Mutating a minibinder against an HMA domain-containing protein

The target is an HMA domain-containing protein from Caldimonas brevitalea.

Target sequence: MDGLQWVGKTATVMLFVGQSVTTPAFGCGVCVEDKMAATYDHDVVQRAAAQKRLVVFCNVKGVVKPEQMLQAAKSIPGVDADTVRASAQPMALSFALDPGVQTPERAVARVAALLGPTTEVSLIRTLSPR

Starting binder: SNEEKEIIEKIIKKFQELIQYEKLREKYKKEGKKANLKQVEKIIERIEIFIRILFFELKQLLN

Predicted starting complex, target first:
């Protein structure tokens, strides 16, 4: 029974926060998956595959309303306006894209530029039809 | 086929995670922890959706 052992345990418990280590709800390893799931639309993905279009999933950070994300993405050349989906919690964005008109990287960069310097938009994943 | 195996392994891992969260859902339901229960139910829904994404990717590889 030594206080040094409990001090080491106390530091671990501070990170533990009750049952926090076993609650993957806070796990950053799934943050990308949650953002994709939050903006997934099955009909959009199915139609994009049939039309040989990409589905682009984006991470968004900053203070921005879903309506702003929708309007920014809808204005991008190659983006199918009817396919844009946005989420506030978690902050995320997705859309179908015609790769003959616009690359996913440039589309994401254009959305980021439209939302301004306080907003970060980055590419998570692109679903490509085969 | 390494891409196919990798996706299949991710699917299996996600089903294992789903099973763990379903157990946690039952625990919070029994304990009457409504806020925790709602949070877990959202996580379960998102895991299920991500499994659909993984199946889509697998289907594209298989044609």
């Amino acid at each position: 029974m030594d206080g040094l052992q409990w001090v080491g345990k106390t530091a671990t418990v501070m990170l533990f926060v009750g049952q926090s280590v076993t609650t993957p709800a806070f796990g950053c390893g799934v943050c990308v998956e949650d953002k994709m799931a939050a903006t997934y639309d099955h009909d959009v993905v199915q139609r994009a595959a049939a039309q040989k279009r990409l589905v682009v999933f984006c991470n968004v950070k900053g203070v921005v309303k879903p309506e702003q994300m929708l309007q920014a993405a809808k204005s991008i050349p190659g983006v199918d306006a009817d396919t844009v989906r946005a989420s506030a919690q978690p902050m995320a964005l997705s859309f179908a894209l015609d790769p003959g008109v616009q690359t996913p990287e440039r589309a994401v960069a254009r959305v980021a530029a439209l939302l301004g310097p306080t907003t970060e938009v980055s590419l998570i994943r692109t679903l490509s039809p085969r | 086929s390494n891409e196919e195996k990798e996706i299949i392994e991710k699917i299996i891992k996600k089903f294992q995670e789903l099973i763990q969260y379903e157990k946690l859902r039952e625990k919070y339901k029994k304990e009457g922890k409504k806020a925790n229960l709602k949070q877990v139910e959202k996580i379960i829904e998102r895991i299920e959706i991500f499994i659909r994404i993984l199946f889509f990717e697998l289907k594209q590889l298989l044609n």

All structures and binding effects here are computed, and it would take experiments to confirm them.

The first mutant changes the binder's Y to M at position 21, Q to F at position 39 and F to Y at position 56. Y21, on helix 1, grazes the target's P24. On helix 2, Q39 has no lasting contact and F56 rests against the target's V45, A49 and L127. The set is predicted to be neutral, so the starting design remains the running best. Y56 keeps the same partners, suggesting room for a hydroxyl there, while M21 and F39 make no steady contact.

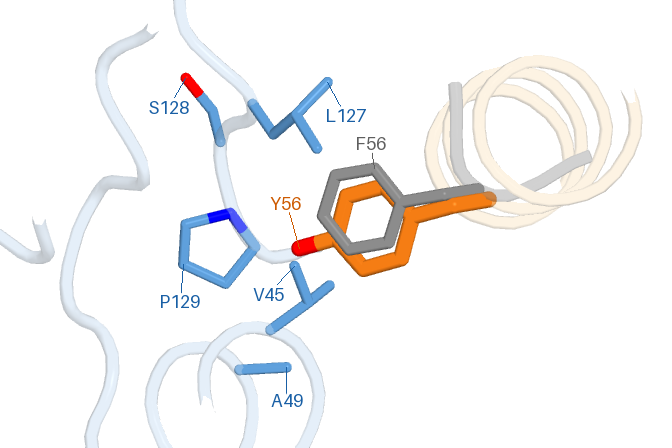
F to Y at position 56 near the target's V45, A49 and L127, with the old side chain gray, the new one orange and target residues blue. Throughout, dashed lines are the polar contacts of just the one model drawn; only those that persist from model to model count as bonds in the text.

Next is I to K at position 43, where the helix 2 isoleucine has no steady contact with the target. This is predicted to improve binding, and the mutant becomes the running best. The pose shifts, and K43 forms a salt bridge with the target's D34. A long, positively charged side chain can pair with a carboxylate as isoleucine cannot, which probably explains the gain.

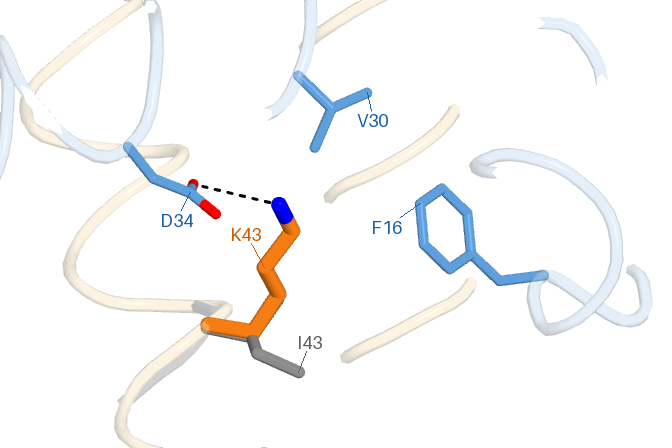
I to K at position 43, with the target's F16, V30 and D34.

The binder's I49, also on helix 2, lies against the target's A37 and Y40. Changing I to A at position 49 is expected to hurt, and the isoleucine stays. Alanine still touches both partners, but a methyl group presumably covers less of their surface. As the binder resettles, its R52 meets the target's Y40 and its R46 loses contact with the target's D34.

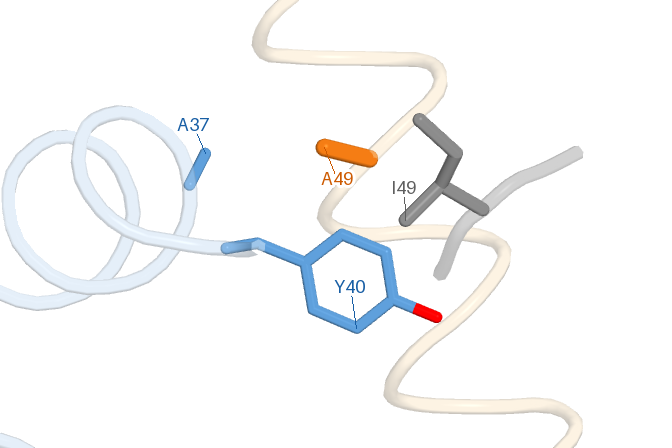
I to A at position 49, beside the target's A37 and Y40.

Another mutant pairs R to G at position 46 with I to L at position 53. R46 leans on the target's D34 and A37 and hydrogen bonds to the backbone of Q89, while I53 sits against the target's M36, Y40 and L127. The pair is predicted to impair binding and is dropped. G46 only brushes A37, and L53 trades L127 for the target's F57. The binder's F56 and Q60 also lose the target's L127 and P129, respectively. Glycine removes a contacting side chain and tends to weaken helices, so it is a plausible cause, though the mutations are not separated here.

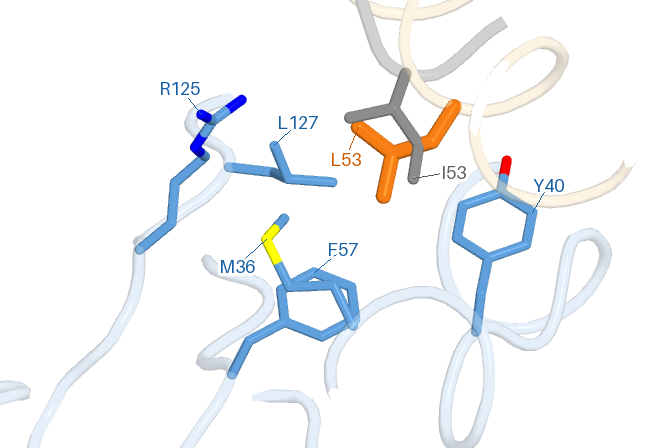
I to L at position 53, among the target's M36, Y40, F57 and L127.

Near the end of helix 2, the binder's Q60 touches the target's P129 and R130 and hydrogen bonds to the R130 backbone. Q to D at position 60 is predicted to be harmful, so glutamine is retained. Aspartate makes only glancing contact with the target's S128 and R130. An acid near an arginine sounds attractive, but this shorter side chain has no amide to donate a hydrogen bond, and losing that bond likely matters.

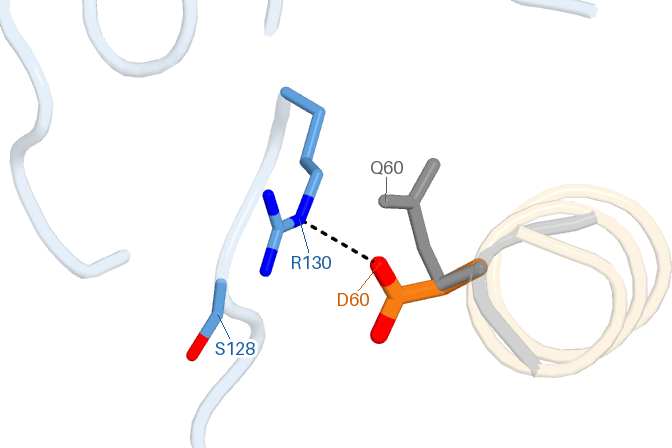
Q to D at position 60, near the target's S128 and R130.

Y to F at position 21 removes the hydroxyl from a binder residue that has no steady contact in the running best. Little change in binding is expected, and the mutation is not kept. F21 does settle against the target's P24 and F26, but this nonpolar contact apparently adds little.

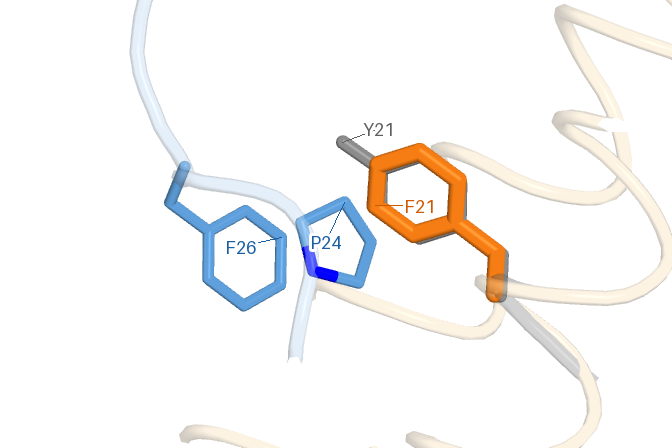
Y to F at position 21, with the target's P24 and F26.

The neighboring binder residue, Q20, also lacks a lasting partner. Q to V at position 20 is predicted to be harmless, with no gain to carry forward. Valine makes no steady contact either, which may be why replacing a polar group with a nonpolar one matters so little.

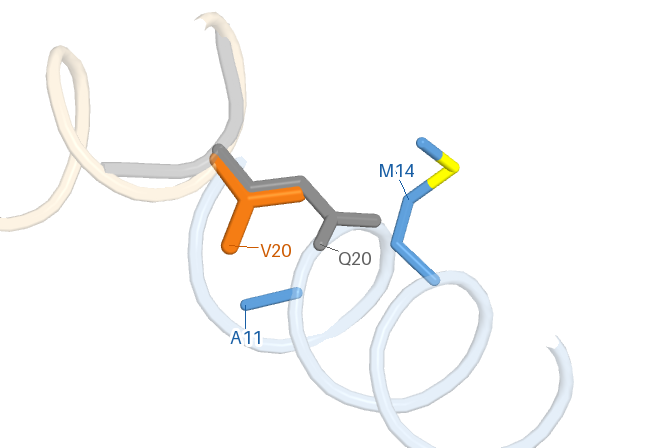
Q to V at position 20, with the target's A11 and M14.

Three helix 2 mutations come together next: I to M at position 51, R to K at position 52 and F to W at position 55. I51 has no regular contact, R52 skims the target's Y40 and H42, and F55 touches the target's L4. Predicted binding stays about level, and the running best stands. M51 and W55 have no steady partners, and K52 just grazes Y40. The contact with L4 therefore looks dispensable.

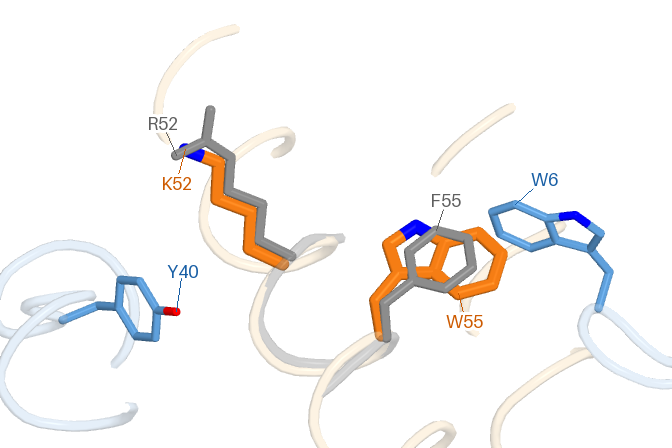
R to K at position 52 and F to W at position 55, with the target's W6 and Y40.

The next mutant has R to L at position 46 and L to A at position 61. R46 still lies on the target's D34 and A37 and bonds to the Q89 backbone, whereas L61 makes no steady contact. Together they are expected to help greatly, and both enter the running best. L46 gives up the hydrogen bond but fits against the target's D34, A37 and A38, while A61 has no partner. Two alanines offer a small nonpolar surface that may suit leucine, which also favors a helix far more than glycine does. That points toward position 46, although a contribution from A61 cannot be excluded.

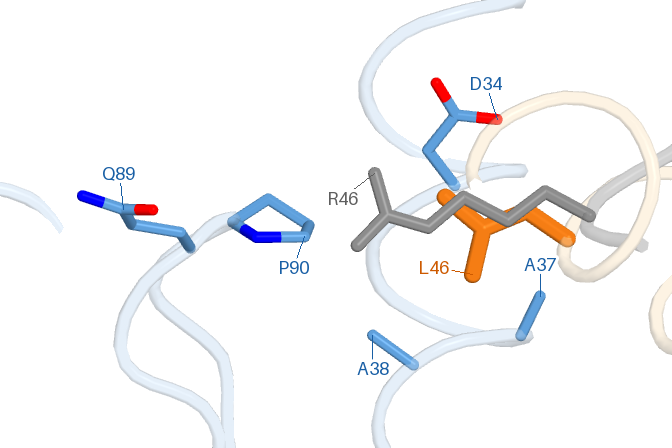
R to L at position 46, with the target's D34, A37, A38 and Q89.

One turn along the helix, the binder's F50 rests on the target's E33 and M36. F to L at position 50 is predicted to impair binding severely and is discarded. Leucine touches E33 and A37 but loses M36, and in the shifted pose the binder's L46 comes away from the target's A38. Aromatic rings often pack well against methionine, and a smaller aliphatic side chain seems unable to fill the same role.

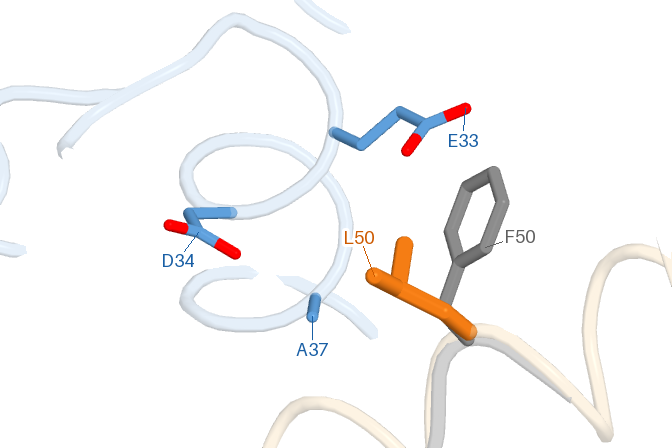
F to L at position 50, near the target's E33, D34 and A37.

On helix 1, a mutant combines Q to N at position 20, Y to R at position 21 and L to V at position 24. Q20 now lightly touches the target's A11, T12 and L15, and the other two have no steady contact. The combination is expected to make little difference and is left behind. None of the new side chains finds a lasting partner, consistent with this stretch contributing little.

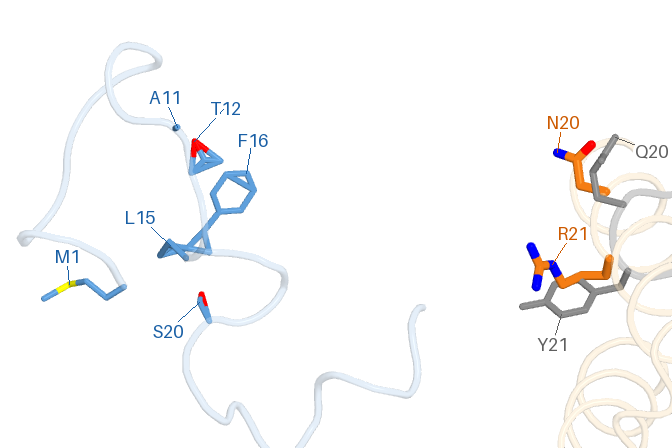
Q to N at position 20 and Y to R at position 21, with target residues including A11, T12 and L15.

Then come E to L at position 17, L to V at position 46 and E to W at position 57. E17 has no steady contact, and L46 covers the target's D34, A37 and A38. E57, on helix 2, forms a salt bridge with the target's R125 and lies against L127. These mutations are predicted to be very harmful, and none is kept. The mutant cannot be placed reliably on the target, so its contacts are unknown. Tryptophan cannot make the salt bridge, and valine is shorter and less helix-friendly than leucine, but the blame cannot be assigned.

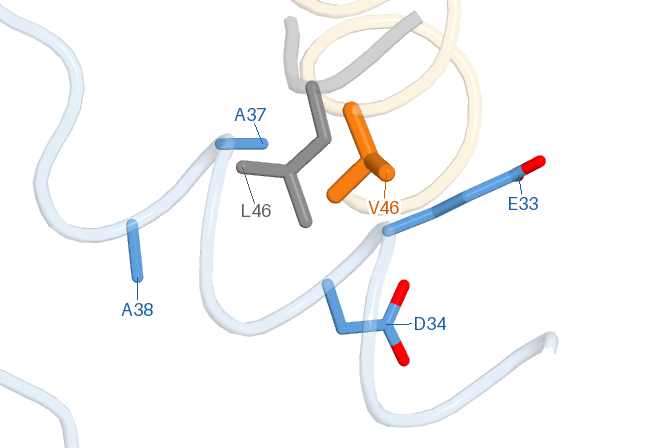
L to V at position 46, with the target's E33, D34, A37 and A38.

R to Q at position 52 takes the charge off a binder residue that currently has no steady contact. The mutation is predicted to be helpful and joins the running best. Q52 only brushes the target's Y40, and a shift in pose brings the binder's Y21 onto the target's F26. These small changes do not clearly explain the gain.

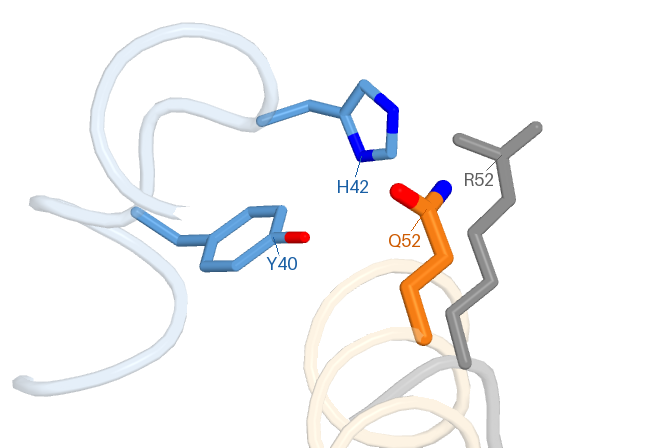
R to Q at position 52, near the target's Y40 and H42.

The following mutant carries K to M at position 13 and I to A at position 49. K13 has no lasting partner, while I49 still touches the target's A37 and Y40. This pair is predicted to be neutral, so the running best is unchanged. M13 makes no steady contact, the binder's A49 keeps only A37, and its I53 picks up the target's F57. Since the same alanine was predicted to hurt earlier, its cost seems to depend on the rest of the binder, whether M13 or the mutations adopted since.

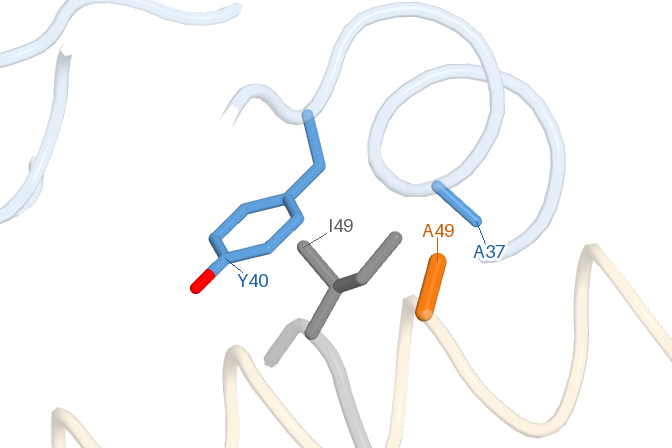
I to A at position 49, shown with the target's A37 and Y40.

Next are K to A at position 10, I to E at position 19 and F to W at position 56. K10, on helix 1, sits near the target's like-charged R125. I19 grazes the target's M14, and F56 rests on the target's V45 and L127. The trio is expected to help, and all three are carried forward. A10 and E19 have no steady contacts, while W56 keeps V45 and L127 and extends to S128 and P129. The larger ring may cover more surface than phenylalanine or tyrosine, and removing the lysine may relieve repulsion. Neither effect is isolated.

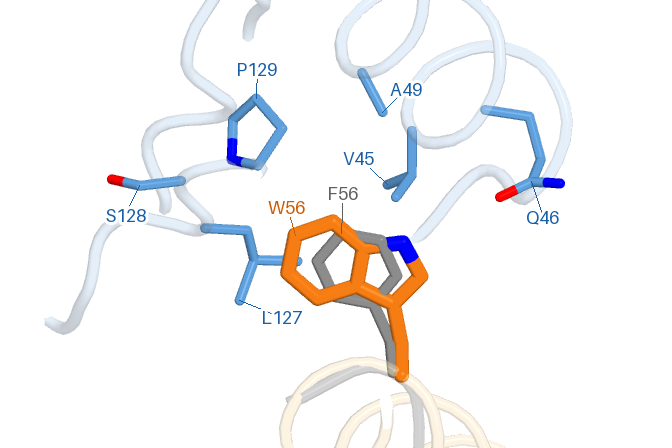
F to W at position 56, with target residues including V45, L127, S128 and P129.

Y to N at position 21 replaces a binder ring that now lies against the target's F26. No real change in binding is predicted, and tyrosine stays. Asparagine loses the contact, which agrees with the other mutants at this position in suggesting that touching F26 is optional.

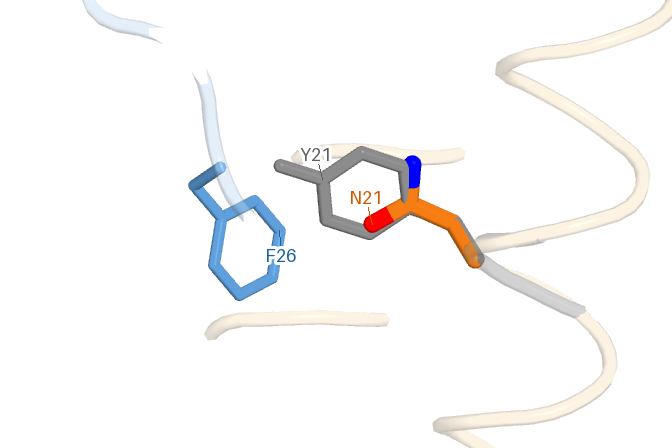
Y to N at position 21, beside the target's F26.

I to L at position 53 is now tried alone, with the isoleucine still against the target's M36, Y40 and L127. It is predicted to be harmless but no improvement, and is not adopted. Leucine keeps those partners and adds the target's F57, while the binder's W56 loses the target's P129. Either isomer appears to fit. This strengthens the suspicion that G46 caused the earlier setback, although the surrounding sequence has changed.

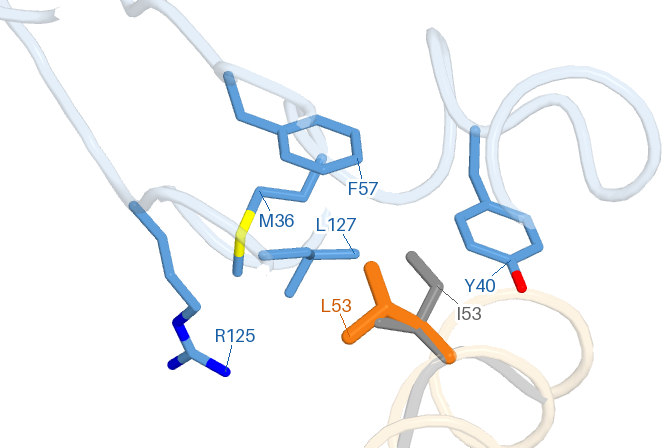
I to L at position 53, with the target's M36, Y40, F57, R125 and L127.

A further mutant has K to L at position 14, I to M at position 49 and E to Y at position 57. K14, on helix 1, forms a salt bridge with the target's E33. I49 touches the target's A37 and Y40, and E57 pairs with the target's R125 while resting on L127. The set is expected to hurt badly and is dropped. No dependable pose emerges, so there are no new contacts to inspect. Removing two salt bridges at once is a likely cause. Both mutants with an aromatic residue at 57 fare poorly, but each carries other mutations.

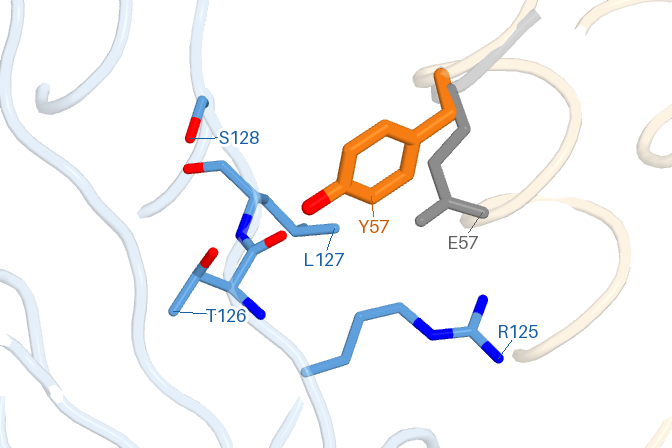
E to Y at position 57, laid onto the earlier pose near the target's R125 and L127.

The best design overall is the running best that gained W56. Relative to the start, it has A10, E19, K43, L46, Q52, W56 and A61. It is predicted to bind far better, and its interface is modelled with confidence.

Final binder: SNEEKEIIEAIIKKFQELEQYEKLREKYKKEGKKANLKQVEKKIELIEIFIQILFWELKQALN

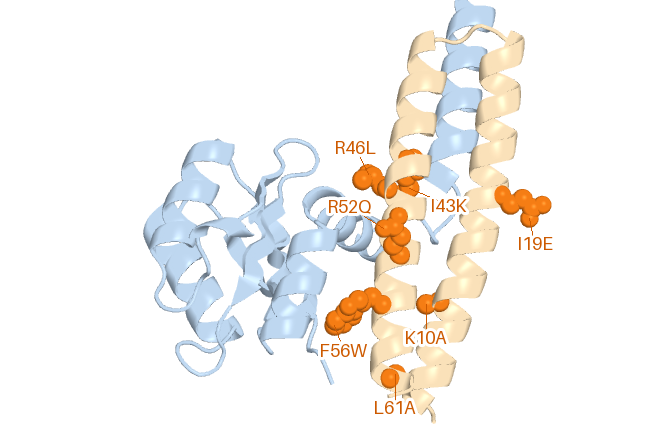
The final complex, with the target pale blue, the binder pale orange and side chains that differ from the start as orange spheres.

The predictions favor a binder whose helix 2 presents a nonpolar stripe to the target. That means leucine at 46 against the target's A37 and A38, phenylalanine at 50 against M36, and isoleucine or leucine at 53 against M36, Y40 and L127. Position 56 suits an aromatic ring over the target's V45 and L127, with tryptophan part of a favorable combination. Isoleucine is the safer choice at 49, though alanine is sometimes tolerated.

Around that stripe, the predictions favor lysine at 43 for the target's D34, glutamine at 60 for its R130 backbone, and glutamine over arginine at 52. The binder's K14 and E57 look worth preserving for their salt bridges to the target's E33 and R125, though neither is tested alone. Positions 20 and 21 appear permissive. The clearest things to avoid are leucine at 50 and aspartate at 60. On the less direct evidence of combined mutants, also avoid glycine or valine at 46, an aromatic residue at 57 and possibly a positive charge next to the target's R125.